# Design review: a minibinder for a CheW-like domain-containing protein

The target was a CheW-like domain-containing protein from an unclassified Alkalinema.

Target sequence: MNRSSLLTASITRTPITLDVGYLRVTLPHQIQAVLPMSSVQEVIAHPIHHITAIPNMPVSVLGLMNRRSQLLWLVDLANLLGIGGLELNSQTQSIVILKHNSLLVGCAVSAVEGMVQLTPDEFQAVPNHVPSSLLPYLRGCVVREENLLLILNPNAILQSPVLQL

Starting binder: DDDDEEAERFLEQFERVIRIIIKRYLKMAKSPKKKRIIKRRATRIIKRAAQEGSDEDNPDELFYLFMDFFEQLDFRLRQ

Here is the predicted structure of the unmutated complex.
């Protein structure tokens, strides 16, 4: 195997052009996470009473929503990640619509905090104290201003066994 | 033609959602009679959704028809 081919492939695989911006969100238990903007189609506030629950679905599936002629699952992201569900006690819910290839899922989060730019030299391995239920969904983590930001993997979320029924 | 493409994508998503829910109902059904009911009604709603999608320009109506269908199916299967 040619070493220069591996280095070239490594350089072309870096997220220099694809994942510069990240959407920062808050999940239950004060957990801070980020999603690459390349996978975020939209961020909305959706009325809670307009979510239609479907009988006999997993608890992390809140229901279905219709957005701009697109039918998509709405999931409690924290529940899907195994860290406990949202408290749905406000009139509206922050929802991040994720897209990868042809898959769309609305992810309910506690709050959307805004955008942050991350560079690869900030990325670290996930600390051992992070709950093991999160590990399949993480690309890594970063420390920013004394906050641990978990870098979520949208592909893993969209391919979760919960959604692959 | 962007409107036609949106309608086709919505119908594809609708069918995918139906198949996911039907798969769960089939796993829950213990009798061949209930499985036959689920399969027959699944075929009907997919066919009806294709007719409504081609005749109507309002995906919201298909969404509400879909939800009402599954509520009624769940009720019948509890009998």
């Amino acid at each position: 195997m040619n070493r220069s081919s591996l280095l070239t492939a490594s350089i072309t695989r870096t997220p220099i052009t694809l994942d510069v911006g990240y959407l920062r969100v808050t999940l239950p238990h004060q957990i801070q996470a980020v999603l690459p903007m390349s996978s975020v189609q939209e961020v909305i506030a959706h009325p809670i009473h307009h979510i239609t629950a479907i009988p006999n679905m997993p608890v992390s599936v809140l229901g279905l929503m219709n957005r701009r002629s697109q039918l998509l699952w709405l999931v409690d992201l924290a529940n899907l990640l195994g860290i406990g569900g949202l408290e749905l006690n406000s009139q509206t819910q922050s929802i991040v619509i994720l897209k990868h290839n042809s898959l769309l899922v609305g992810c309910a989060v506690s709050a959307v905090e805004g955008m942050v730019q991350l560079t690869p030299d900030e990325f670290q391995a996930v600390p051992n104290h992070v709950p093991s239920s999160l590990l399949p969904y993480l690309r890594g983590c970063v420390v920013r201003e004394e906050n641990l930001l978990l870098i979520l993997n949208p592909n893993a979320i969209l391919q979760s066994p919960v959604l692959q029924l | 033609d962007d409107d036609d493409e949106e309608a086709e994508r919505f119908l594809e998503q609708f069918e995918r959602v139906i198949r996911i829910i039907i798969k769960r109902y089939l796993k829950m059904a213990k009798s061949p009679k209930k499985k036959r009911i689920i399969k027959r009604r699944a075929t009907r709603i997919i066919k009806r959704a294709a007719q409504e999608g081609s005749d109507e320009d309002n995906p919201d109506e298909l969404f509400y028809l879909f939800m009402d269908f599954f509520e009624q199916l769940d009720f019948r299967l509890r009998q």

All structures and binding effects described here were predicted by computation, and none was measured.

## The helices facing target Leu71 and Asn56

The first candidate changed binder Val17 to Trp and Asp74 to Ser. Val17, on helix 1, lay against target Leu64, Leu71 and Trp73, while Asp74, on helix 3, touched target Pro55 and hydrogen-bonded to Asn56. With both changes applied, binding was predicted to go down, so the starting design remained the reference. No reliable pose emerged to explain the loss.

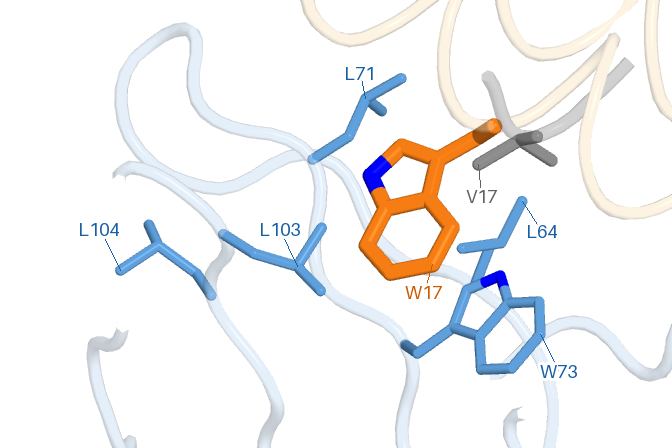
Binder Val17 to Trp, with the old side chain gray, the new one orange, and target residues including Leu64, Leu71 and Trp73 blue. Dashes in these pictures mark polar contacts in a single prediction; only those that persist from model to model count as bonds in the text.

Next came binder Gln13 to Ile and Pro59 to Leu. Gln13 hydrogen-bonded to the backbone of target Leu71, and Pro59, on helix 3, rested on target Ser69. Built from the reference, this candidate was modelled as the weaker binder. Its placement was uncertain, although isoleucine's inability to form a side-chain hydrogen bond may have contributed.

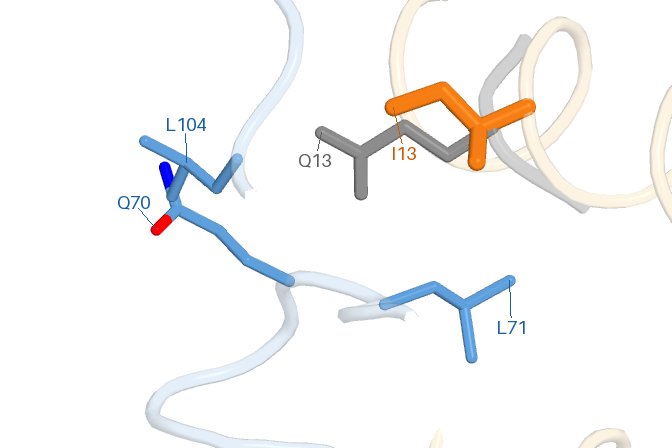
Binder Gln13 to Ile beside target Gln70, Leu71 and Leu104.

Binder Phe63 to Leu altered a helix 3 residue that sat against the target's strand residues Leu64, Met65 and Leu71. The computed verdict was a binder likely tighter than the reference, and the change was kept. Leucine retained target Leu64 and Leu71 but lost Met65, suggesting that a smaller, branched side chain fitted this nonpolar surface more comfortably than a ring.

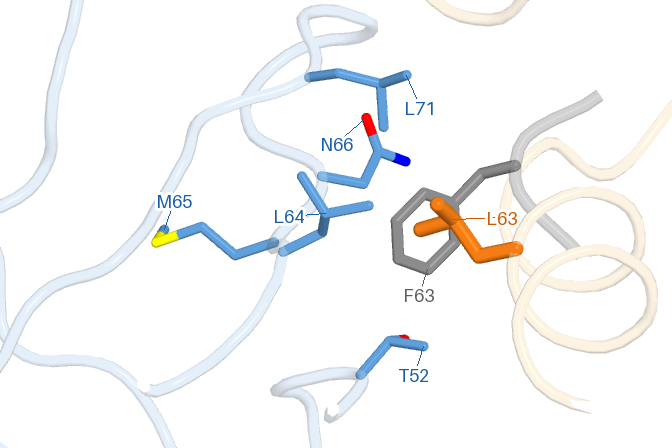
Binder Phe63 to Leu among target Leu64, Met65 and Leu71.

Binder Tyr25 to Phe was paired with Phe70 to Trp. Tyr25 leaned on target Asn56, and Phe70 only grazed target Pro55 in the same loop. In the prediction, the pair seemed to hurt binding, and it was dropped. Binder Phe25 still met target Asn56, and the tryptophan made fuller contact with target Pro55, so the contacts did not explain the decline.

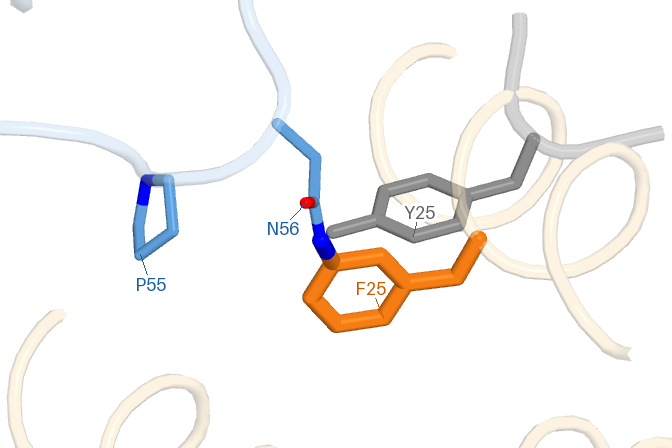
Binder Tyr25 to Phe near target Pro55 and Asn56.

## Around the target's Ser69 loop

One candidate combined binder Gln13 to Ser, Pro59 to Gln and Phe66 to Ile. Gln13 bonded to the target's Leu71 backbone, Pro59 now just brushed target Asn66, and Phe66 covered target Ile54 and Leu64. Predicted engagement with the target intensified greatly, making this the reference.

Binder Ser13 kept the backbone bond and nestled against target Gln70 and Leu71. Gln59 hydrogen-bonded to target Asn66 and Ser69, while Ile66 retained only target Leu64. Binder Arg9 gained a bond to the target's Arg68 backbone and contact with Gln70, and binder Phe10 bonded backbone to backbone with target Ser69, though Val17 lost target Leu71. A closer polar fit along the loop probably helped, but no single change could be credited.

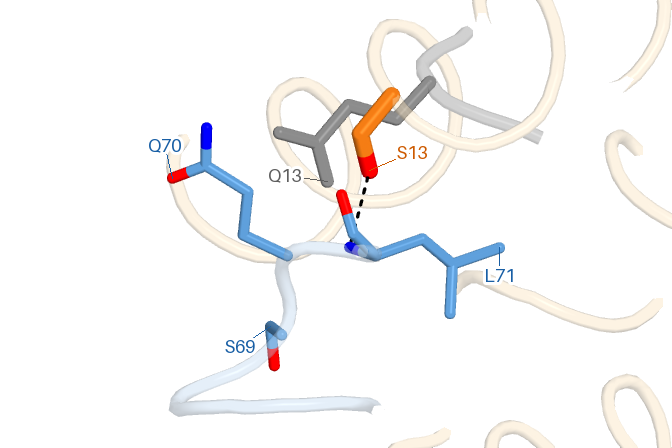
Binder Gln13 to Ser alongside target Ser69, Gln70 and Leu71.

Binder Ser13 to Leu replaced the serine bonded to target Leu71, while Glu71 to Val replaced a binder residue lying on target Pro55. All told, the candidate was predicted to bind more weakly and was set aside. The valine kept its contact, but the leucine only skimmed target Leu71 and Ser102, and the hydrogen bonds from binder positions 9, 10 and 13 disappeared. Added bulk may have held helix 1 away from the loop.

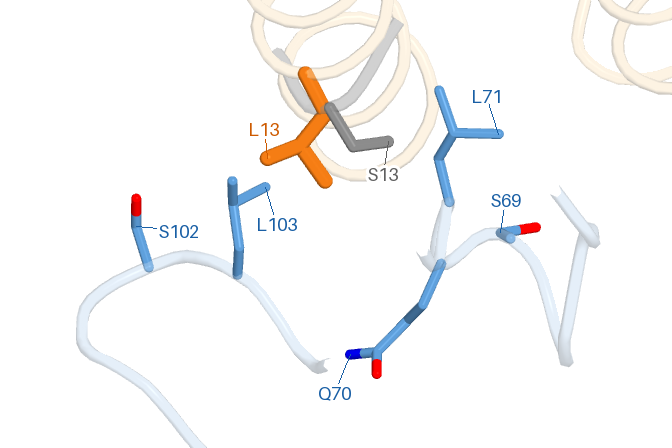
Binder Ser13 to Leu with target Gln70, Leu71 and Ser102.

Binder Glu6 to Asp shortened a helix 1 side chain that touched target Ser69. With this change, binding was expected to stay about flat, and the reference stood. Aspartate kept both the charge and the contact, so length appeared unimportant here.

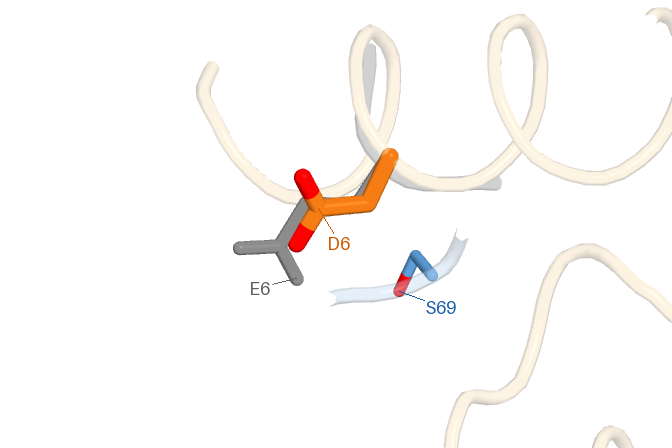
Binder Glu6 to Asp next to target Ser69.

Binder Glu6 to Trp came with Arg24 to Thr. Glu6 touched target Ser69, while Arg24 bonded to the target's Asn56 backbone and lay across Asn56, Met57 and Pro58. The candidate was modelled as neither clearly stronger nor weaker than the reference and was not adopted. Tryptophan kept target Ser69, and threonine reached only target Met57. Binder Gln59 lost its bond to target Asn66, and Leu63 lost target Leu71. Either these contacts mattered little or the changes offset each other.

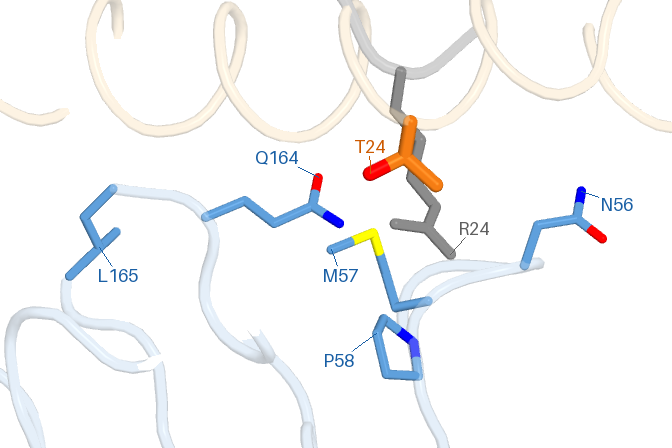
Binder Arg24 to Thr facing target Asn56, Met57 and Pro58.

Binder Glu6 to Thr, Val17 to Trp and Gln59 to Leu were made together. Glu6 met target Ser69, Val17 met target Leu64 and Trp73, and Gln59 bonded to target Asn66 and Ser69. The prediction was for a far looser binder, leaving the reference in place. Threonine and leucine both touched target Ser69, and tryptophan added contact and a backbone bond with target Leu71. However, the bonds from binder positions 9 and 59 vanished, Ile20 lost target Trp73, and Ile66 lost target Leu64. Crowding and lost polar contacts were both plausible causes.

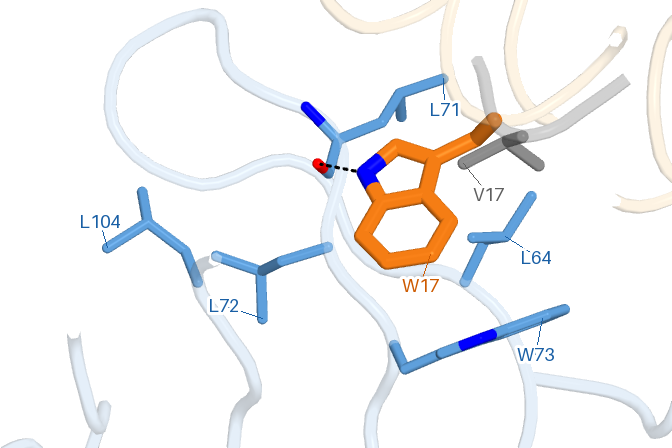
Binder Val17 to Trp amid target Leu64, Leu71 and Trp73.

Another candidate carried binder Arg9 to His, Phe10 to Glu and Tyr25 to Gln. The old residues hydrogen-bonded to target Arg68, Ser69 and Asn56 respectively, and Phe10 also covered target Leu71. The set seemed to hurt modelled binding severely and was discarded. Glutamine bonded to target Asn56 and the Pro55 backbone, but binder His9 and Glu10 made no lasting contact, and Ser13 lost its hold. Release of this stretch of helix 1 probably outweighed the added bond.

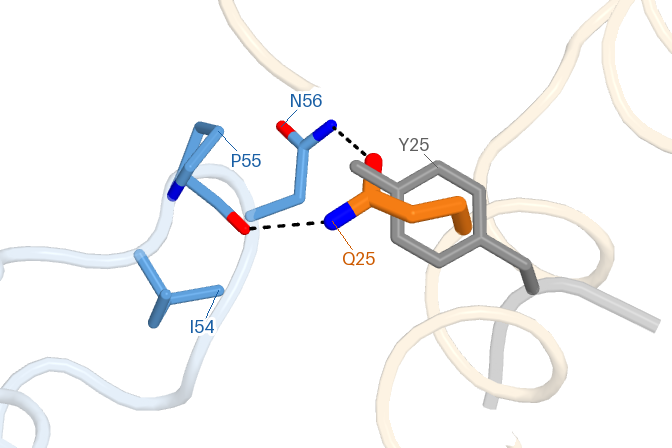
Binder Tyr25 to Gln beside target Ile54, Pro55 and Asn56.

## The target's Pro55 loop and the surface around Trp73

Binder Tyr25 to Phe returned, now with Ile46 to Arg. Tyr25 touched and hydrogen-bonded to target Asn56, whereas Ile46, on helix 2, had no persistent target contact. Computed engagement intensified, and this became the reference. Phenylalanine stayed against target Asn56 without the bond, arginine found no steady partner, and binder Ile66 lost target Leu64. These contacts did not account for the gain. The earlier Phe25 candidate had a different companion change and reference, so the ring's own effect remained unresolved.

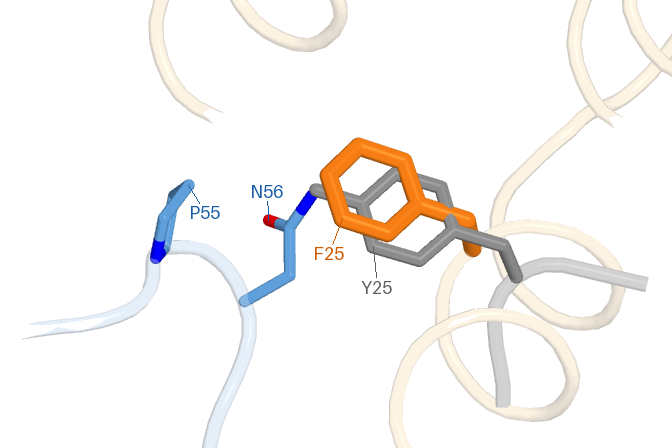
Binder Tyr25 to Phe with target Pro55 and Asn56.

Binder Met67 to Ile changed a helix 3 residue resting on target Thr52. Overall, the candidate was predicted to bind far more weakly, and methionine stayed. Isoleucine kept that contact and binder Phe70 gained target Ile54 and Met57, but binder Ile21 lost target Ile54 and Trp73, and Arg24 lost target Pro58. Branching close to the backbone may have shifted how both helices sat.

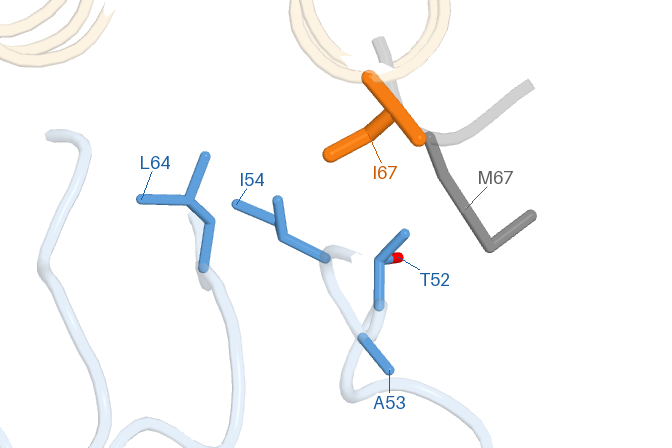
Binder Met67 to Ile near target Thr52, Ile54 and Leu64.

Binder Arg9 to Ala accompanied Asp74 to Gly. Arg9 bonded to the target's Arg68 backbone and touched Gln70, while Asp74 bonded to target Asn56 and touched Pro55. With both applied, predicted binding went down, and neither was kept. Alanine retained only target Gln70, glycine made no steady contact, and binder Phe70 lost target Pro55. The missing hydrogen bonds, or glycine's tendency to loosen a helix, could have been responsible.

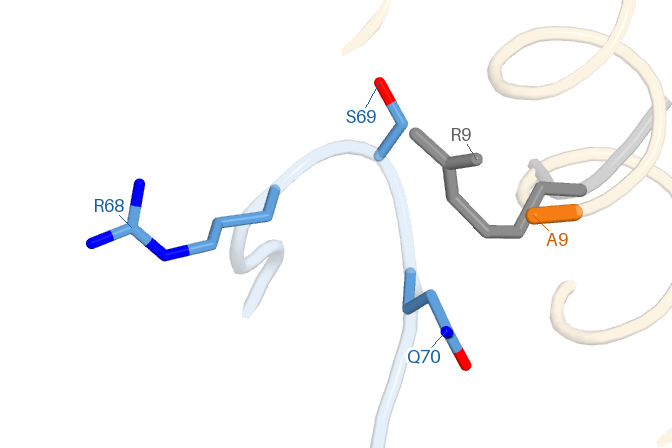
Binder Arg9 to Ala opposite target Arg68, Ser69 and Gln70.

Binder Val17 to Pro and Asp74 to Gln replaced the valine on target Leu64 and Trp73 and the aspartate on target Pro55 and Asn56. Against the reference, this was computed to be much the weaker binder and went no further. No dependable pose was found, though proline, lacking a backbone amide hydrogen, may have disrupted helix 1.

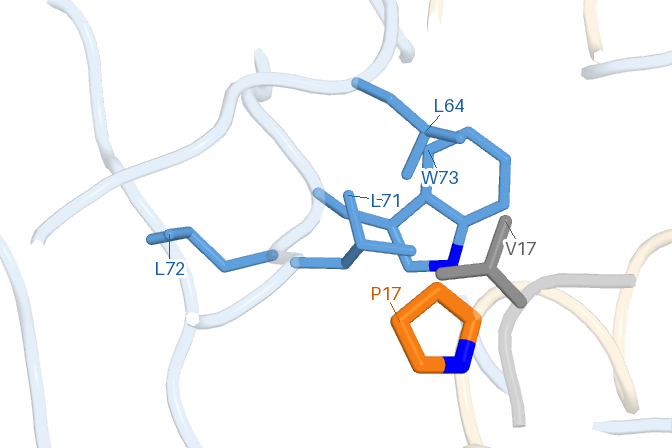
Binder Val17 to Pro beside target Leu64, Leu71 and Trp73.

Binder Val17 to Trp was combined with Leu63 to Pro and Glu71 to Tyr. The valine touched target Leu64 and Trp73, the leucine target Thr52, Leu64, Met65 and Leu71, and the glutamate target Pro55. The modelled result was a far looser binder, so the reference held. Tryptophan also reached target Leu71, Leu103 and Val105, and tyrosine kept target Pro55, but proline lost target Leu64 and binder Gln59 lost its bond to target Asn66. Crowding or helix strain may have outweighed the wider contact.

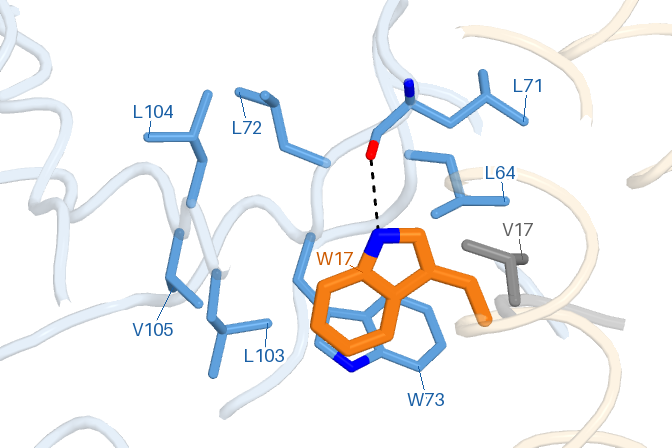
Binder Val17 to Trp among target Leu64, Leu71, Trp73, Leu103 and Val105.

Binder Ile20 to Val was paired with Asp74 to Tyr. Ile20 lay on target Trp73, while Asp74 touched target Pro55 and bonded to Asn56. The pair seemed to help predicted binding and was kept. Valine met target Trp73 and Leu165, tyrosine lay against target Pro55 and Asn56, and the backbone of binder Arg24 gained a bond to target Asn56. Binder Met28 lost target Asn56, and Leu63 lost target Leu64. A ring covering the loop or a closer seating of helix 1 could have supplied the gain.

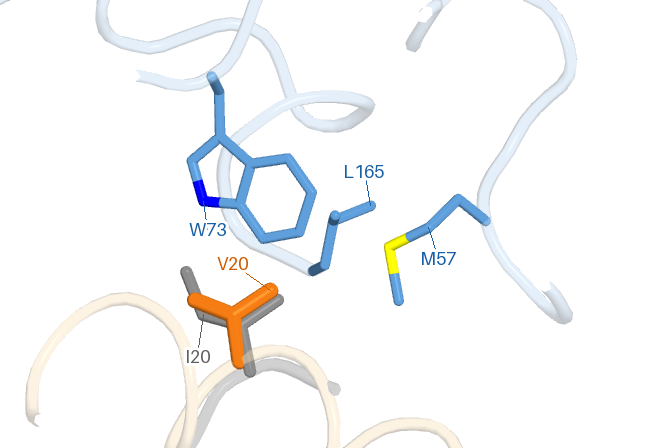
Binder Ile20 to Val near target Met57, Trp73 and Leu165.

## The whole interface

That last candidate was the best overall, with predicted binding far stronger than at the start. It carried Gln13 to Ser, Ile20 to Val, Tyr25 to Phe, Ile46 to Arg, Pro59 to Gln, Phe63 to Leu, Phe66 to Ile and Asp74 to Tyr.

Final binder: DDDDEEAERFLESFERVIRVIIKRFLKMAKSPKKKRIIKRRATRIRKRAAQEGSDEDNQDELLYLIMDFFEQLYFRLRQ

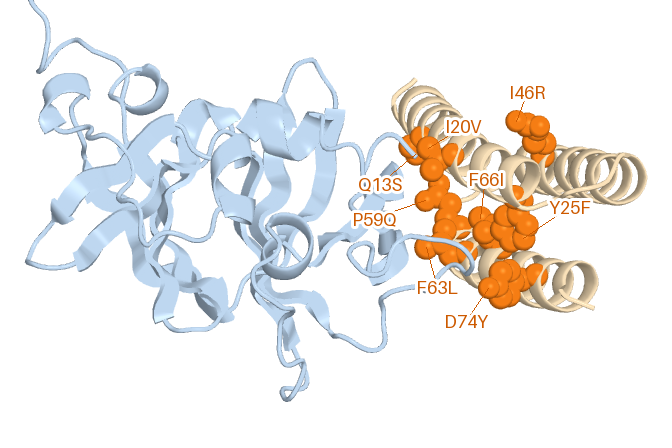
The final complex, with the target pale blue, the binder pale orange, and side chains that differ from the start as orange spheres.

Along target Asn66 to Leu71, the predictions favored hydrogen bonds from binder Arg9, the Phe10 backbone, a small polar Ser13 and Gln59. Across the nonpolar surface around target Leu64, Leu71 and Trp73, they favored modest aliphatic side chains at binder positions 17, 20 and 63, beside the unchanged Phe14 and Ile21. At the target's Thr52 to Pro58 loop, they favored a flexible binder Met67 and designs with rings at positions 25, 70 and 74. Binder position 6 appeared tolerant.

Only the preferences for binder Leu63 over Phe and Met67 over Ile were isolated by single changes. On the less direct evidence of combined changes, the predictions favored avoiding Trp at binder position 17, Leu or Ile at 13, proline at 17 or 63, and replacements that gave up the hydrogen bonds around the target's Ser69 loop.